# Mutating a minibinder against a YlxR domain protein

The target is a YlxR domain-containing protein from Thermoanaerobacteraceae, or possibly one domain of it. Its binding site spans strands, helices and loops and is rich in arginine and lysine.

Target sequence: MKAKKIPMRMCLGCQEMKPKKELLRIVKKAHSNDIQVDLTGKMSGRGCYICKNIDCLEKALKSKKIERALETSLTEDIIEQMRKEVSNE

Starting 92-residue minibinder: SIISMLERVIESIMNGIFDKRVENIALNALRRIEEILRRRKVNPYLARDIRRSIRRIKGLIDKALEGDKEARYFIIKFAQMLIDGLEKIESQ

Predicted structure:
């Protein structure tokens, strides 16, 4: 069966609905405190979504929305990885 | 479907609407998800994450009805987590 509509998610930064495929997914793994960038869209865990640009990422970081959505703290290492992912594209 | 109900809640909030009708759609969706978790074998970590998101939404409803934008924003976030969780159940 073909999909009736494109899956949409709201970006934590700009708060606009975007096609899921256009967003960077950030996941907190259920069995650990690890937060990872989910490049496949298939990692298990609670995820949130951000547009693949630095402006949206910085907005989400500044407002603490990633930490509130995932209910855990972000390390500098994970923040740097997120910045690298949105800057390389 | 339950995913469609959650999507309607999200779309209503995005249009600035969270009234008693939208609350009822959300609560009905949450009740159906709880039924799924009782009836089906679901990965324990996934089930825990789903139940947590349900609790968070229930705790935000009163403020969302009062017009609190932050509460409405986080209802969207946890509803998206529920949609992700439901998609995982369907792929099992």

All structures and outcomes here are computed, not measured. Each mutant is made from the reference, the best design so far, and compared with it. Mutations are always in the binder.

## Methionine in place of Asp84

Problem: What does methionine in place of Asp84, on helix 4, do?

Solution: It is predicted to destabilize the complex greatly. Aspartate forms salt bridges with target Arg9 and Arg25 and a hydrogen bond with target Tyr49. Methionine can do neither, which probably explains why the mutant has no reliable pose.

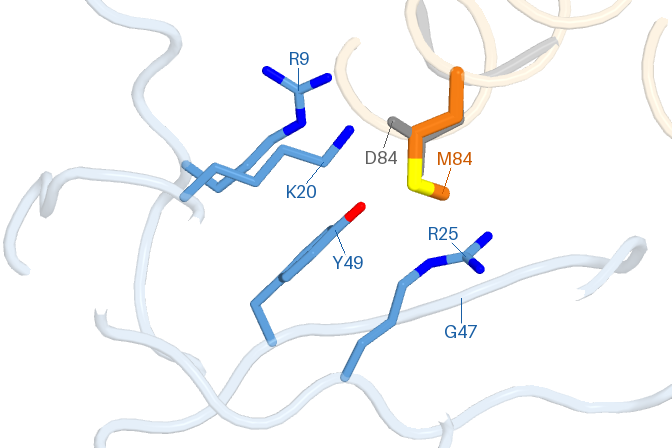
Methionine (orange) in place of Asp84 (gray), overlaid on the reference pose, with target Arg9, Arg25 and Tyr49 (blue). Each close-up shows one of several predicted models, with close polar atoms joined by dashes; some don't hold up in repeat predictions, and the text doesn't count them.

## Methionine in place of Asp49

Problem: How does methionine fare in place of Asp49, on helix 3?

Solution: The predicted effect is strongly negative. Aspartate rests against target Arg46, whereas the mutant cannot be placed with confidence. A small acidic group may suit that positive neighbor better.

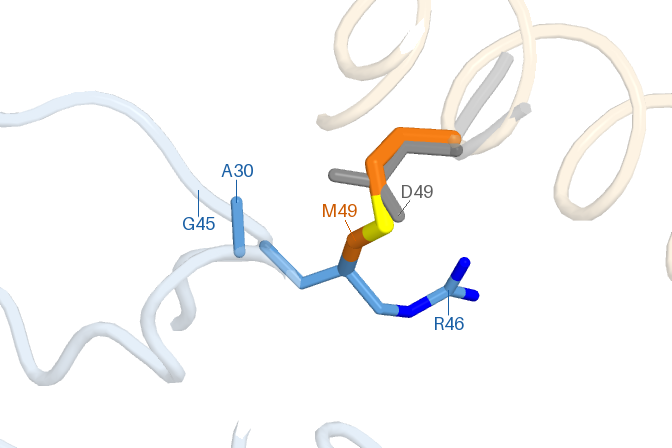
Methionine in place of Asp49, with target Ala30, Gly45 and Arg46.

## Isoleucine in place of Gln80

Problem: What follows from isoleucine in place of Gln80, on helix 4?

Solution: The modelled interaction gets far weaker. Glutamine lies against target Arg9 and Met10 and hydrogen-bonds to the latter's backbone. Isoleucine's side chain cannot make that bond, a likely reason the pose becomes uncertain.

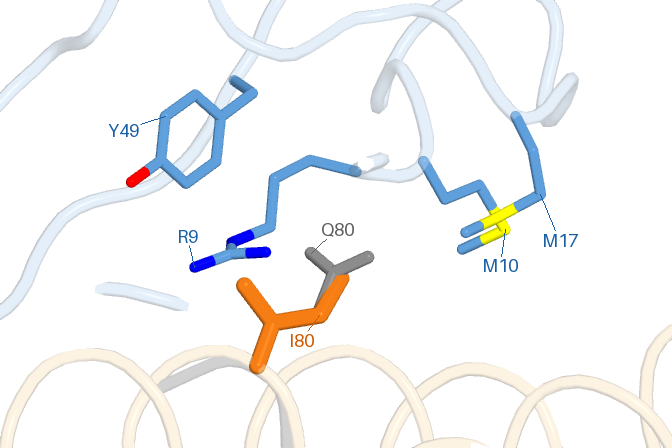
Isoleucine in place of Gln80, overlaid on the reference pose, with target Arg9 and Met10.

## Tyrosine in place of Phe74

Problem: Tyrosine in place of Phe74 adds a hydroxyl on helix 4. What happens?

Solution: This is predicted to impair binding. Phenylalanine touches target Arg68 and Ala69, tyrosine keeps only Arg68, and binder Glu70 stops packing against that arginine. The hydroxyl may shift the ring.

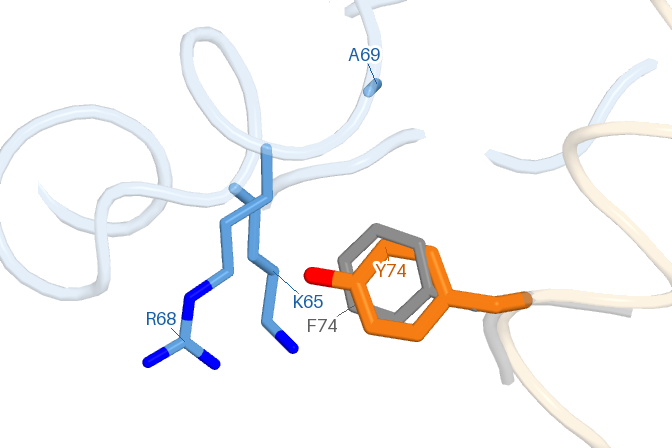
Tyrosine in place of Phe74, with target Arg68 and Ala69.

## Serine in place of Tyr45

Problem: What about serine in place of Tyr45, on helix 3?

Solution: It is predicted to impair binding severely. Tyrosine leans on Ala30 and His31 in a target loop. Serine is probably too short to do so, and no dependable pose emerges.

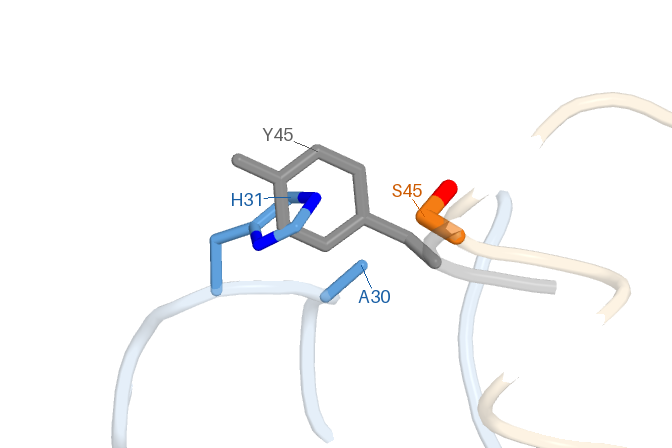
Serine in place of Tyr45, with target Ala30 and His31.

## Valine in place of Tyr73

Problem: How does the complex respond to valine in place of Tyr73, on helix 4?

Solution: The modelled interaction gets stronger, and this mutant becomes the reference. Tyrosine contacts target Met10, Leu12, Gln15 and Lys65 and hydrogen-bonds to the Leu12 backbone, while valine only grazes Met10 and Gln15. However, binder Arg56, Phe74 and Lys88 gain packing against target Glu71, Lys65 and Ser44, respectively. Less bulk may let the binder settle better.

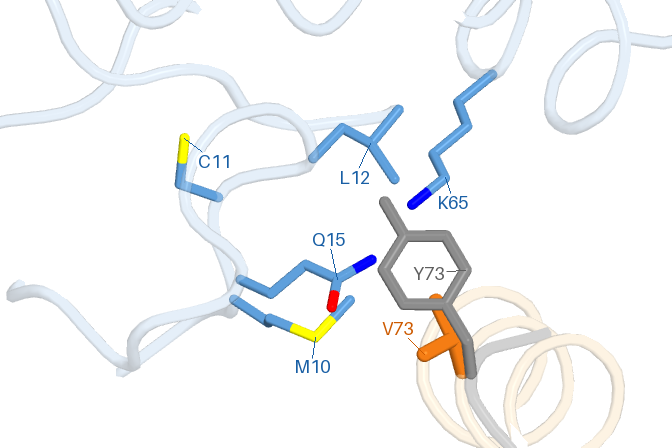
Valine in place of Tyr73, with target Met10, Leu12, Gln15 and Lys65.

## Methionine in place of Phe74

Problem: What comes of methionine in place of Phe74?

Solution: The predicted effect is negative. The ring now covers target Lys65, Arg68 and Ala69, but methionine merely brushes Arg68. Together with the tyrosine result, this suggests a surface suited to a plain aromatic ring.

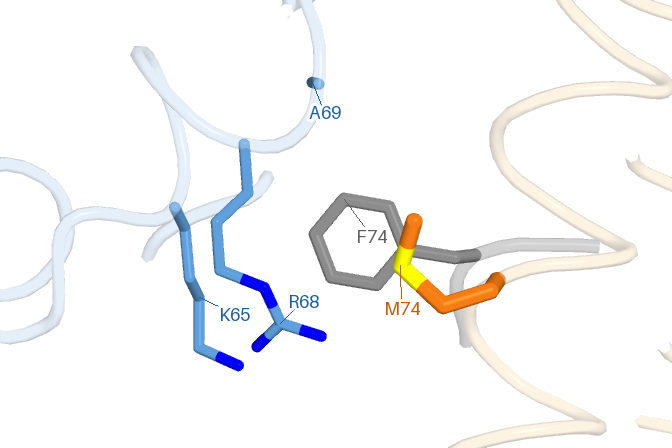
Methionine in place of Phe74, with target Lys65, Arg68 and Ala69.

## Glutamine in place of Asp84

Problem: What does glutamine in place of Asp84 do?

Solution: The modelled interaction gets much weaker, leaving no trustworthy pose. Glutamine is polar but, like methionine, cannot form salt bridges with target Arg9 and Arg25. Charge therefore seems important, though length may also matter.

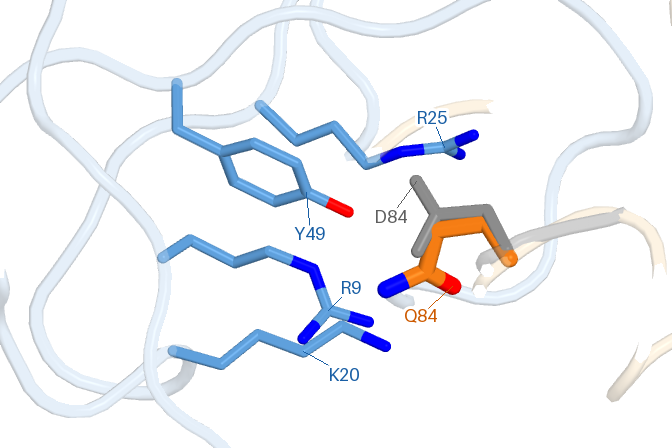
Glutamine in place of Asp84, overlaid on the reference pose, with target Arg9, Arg25 and Tyr49.

## Valine in place of Arg48

Problem: Suppose helix 3 carries valine in place of Arg48. What changes?

Solution: Predicted binding is about the same, so the reference stays. A hydrogen bond to the backbone of target Ala30 disappears, and valine finds no lasting contact. Binder Lys88 loses packing against target Ser44 while binder Arg52 gains it against target Arg46, perhaps compensating.

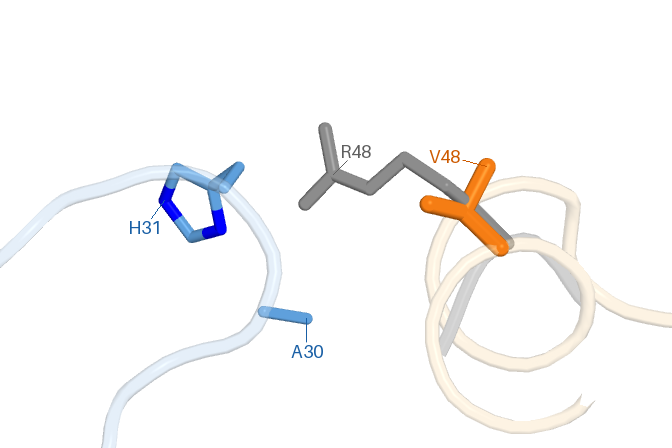
Valine in place of Arg48, with target Ala30 and His31.

## Asparagine in place of Tyr45

Problem: How does asparagine do in place of Tyr45?

Solution: It is predicted to destabilize the complex. Asparagine still touches target Ala30 but trades packing against His31 for a hydrogen bond, and binder Lys88 loses packing against target Ser44. As with serine, the ring's broad surface is apparently missed.

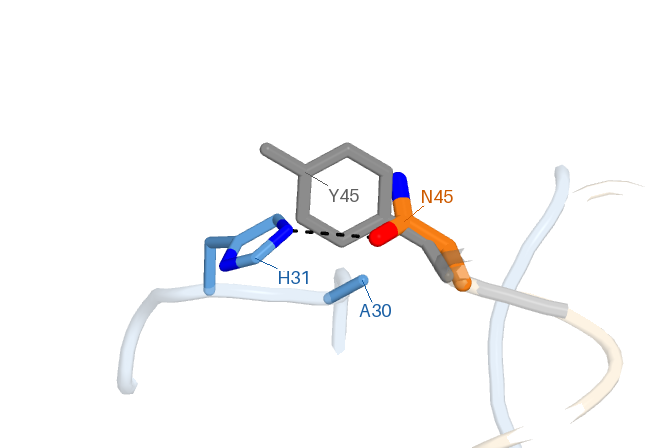
Asparagine in place of Tyr45, with target Ala30 and His31.

## Tyrosine in place of Gln80

Problem: What is the effect of tyrosine in place of Gln80?

Solution: The predicted effect is strongly negative, and the binder's placement becomes uncertain. A bulky ring probably cannot reproduce glutamine's hydrogen bond to the backbone of target Met10.

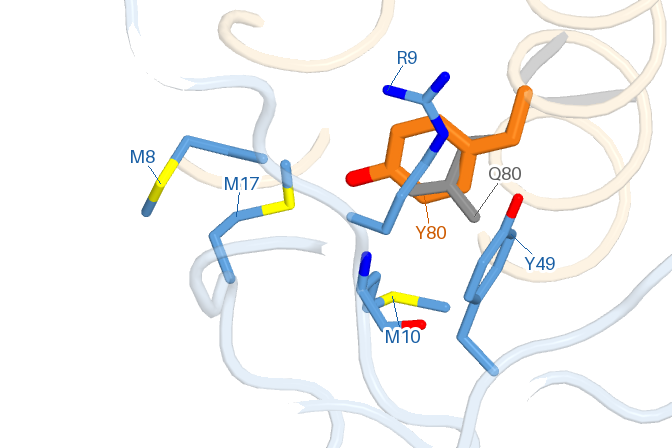
Tyrosine in place of Gln80, overlaid on the reference pose, with target Arg9 and Met10.

## Isoleucine in place of Gln80, alongside Val73

Problem: With Val73 in the binder, what does isoleucine in place of Gln80 do?

Solution: Again it is predicted to impair binding severely, with no reliable pose. Glutamine's bond to the target backbone appears to matter in both backgrounds.

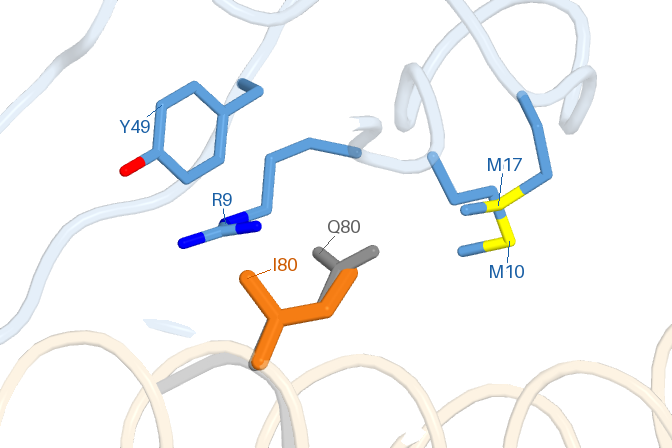
Isoleucine in place of Gln80, overlaid on the reference pose, with target Arg9, Met10 and Met17.

## Glutamate in place of Lys88

Problem: Glutamate in place of Lys88 reverses a charge on helix 4. What results?

Solution: The mutation is predicted to stabilize the complex and joins the reference. Lysine hydrogen-bonds to the backbone of target Lys42 and touches target Ser44. Glutamate both touches and hydrogen-bonds to Ser44, and binder Asp84 gains packing against target Tyr49. An acid may also suit this basic target better.

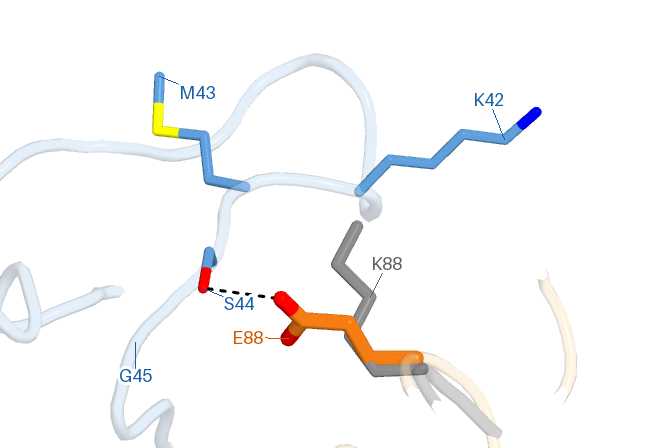
Glutamate in place of Lys88, with target Lys42 and Ser44.

## Isoleucine in place of Glu88

Problem: And isoleucine in place of Glu88?

Solution: The modelled interaction gets weaker. Isoleucine still rests against target Ser44 but loses the hydrogen bond. That loss seems to outweigh binder Arg48 regaining its bond to the backbone of target Ala30.

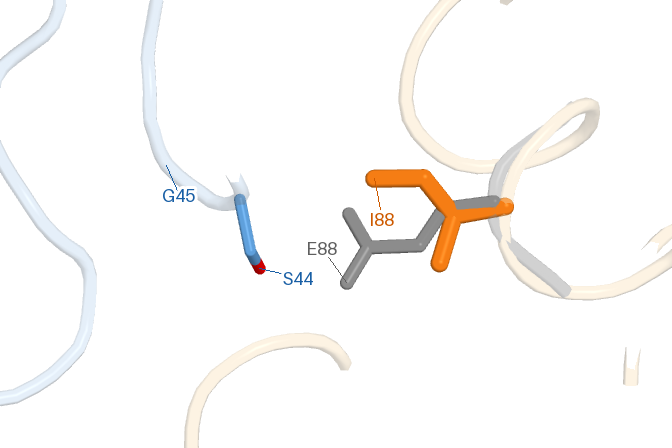
Isoleucine in place of Glu88, with target Ser44 and Gly45.

## Valine in place of Lys77

Problem: What happens with valine in place of Lys77, on helix 4?

Solution: It is predicted to improve binding greatly, giving a new reference. Lysine lies against target Met10 and Leu12 but close to the like charge of target Lys65. Valine instead meets target Ala69, and Lys65 forms a salt bridge with binder Glu70. Binder Arg48 also recovers its bond to target Ala30.

Relief of repulsion probably outweighs the packing that binder Val73, Gln80 and Asp84 lose with target Gln15, Met10 and Tyr49, respectively.

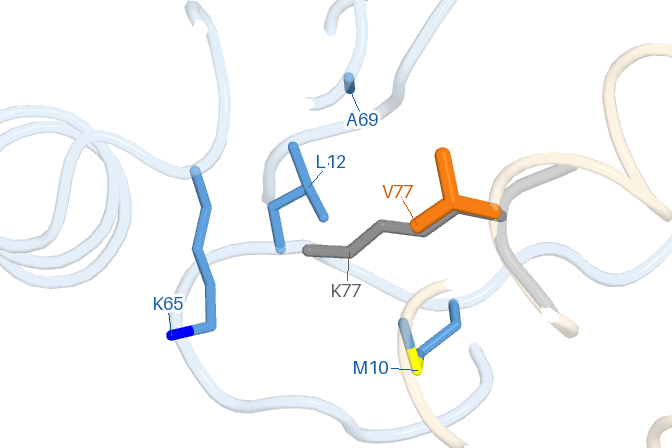
Valine in place of Lys77, with target Met10, Leu12, Lys65 and Ala69.

## Tryptophan in place of Leu60

Problem: What does tryptophan in place of Leu60 do on helix 3?

Solution: The predicted effect is roughly neutral, and leucine stays. Both side chains only skim target Arg68, suggesting a peripheral position. Binder Glu70 and Phe74 lose contacts with target Lys65, at little apparent cost.

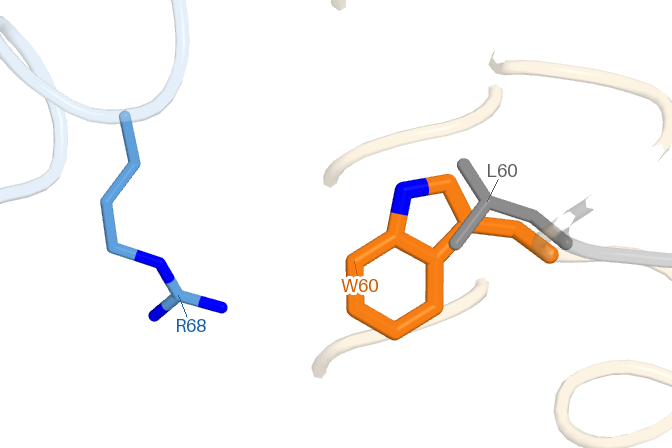
Tryptophan in place of Leu60, with target Arg68.

## Aspartate in place of Ser53

Problem: How does aspartate fare in place of Ser53, on helix 3?

Solution: The modelled interaction hardly changes, and serine stays. Serine scarcely reaches target Arg46, whereas aspartate forms a salt bridge with it. Binder Arg52 stops packing against that arginine, and binder Met81 gains contact with target Gly47. These contacts do not clearly explain the lack of benefit.

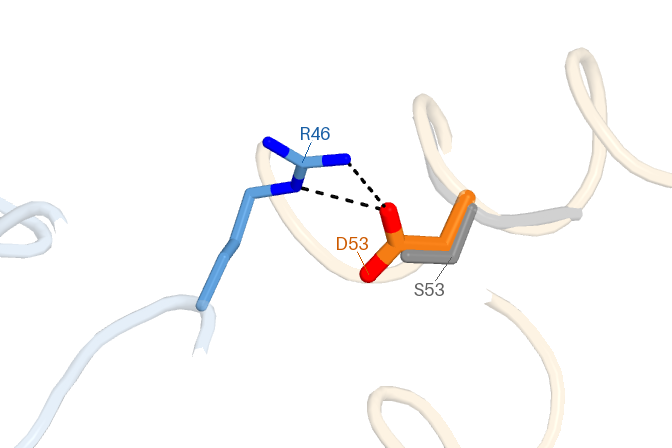
Aspartate in place of Ser53, with target Arg46.

## What this target wants

The best design carries valine in place of Tyr73, valine in place of Lys77 and glutamate in place of Lys88. Its interface is confidently modelled, and its predicted binding is far better than the starting design's.

Final sequence: SIISMLERVIESIMNGIFDKRVENIALNALRRIEEILRRRKVNPYLARDIRRSIRRIKGLIDKALEGDKEARVFIIVFAQMLIDGLEEIESQ

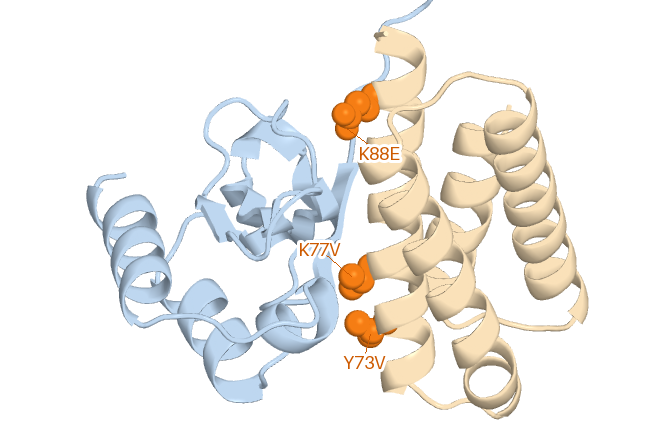
The final complex, with the target pale blue, the binder pale orange and the mutated side chains as orange spheres.

The predictions favor an interface carried mainly by binder helix 4. It wants aspartate at 84 for target Arg9 and Arg25, glutamine at 80 for the backbone of target Met10, and phenylalanine at 74 against the target helix bearing Arg68. Compact valines suit 73 and 77, and glutamate at 88 supplies a hydrogen bond to target Ser44. On helix 3, the predictions favor tyrosine at 45 against target Ala30 and His31, and aspartate at 49 beside target Arg46.

Binder positions 48, 53 and 60 each tolerate the one mutation tried, without predicted gain. The predictions argue against a positive charge at 77 near target Lys65, a bulky ring at 73, removal of the acids at 49 and 84, and replacement of binder Tyr45, Phe74 or Gln80.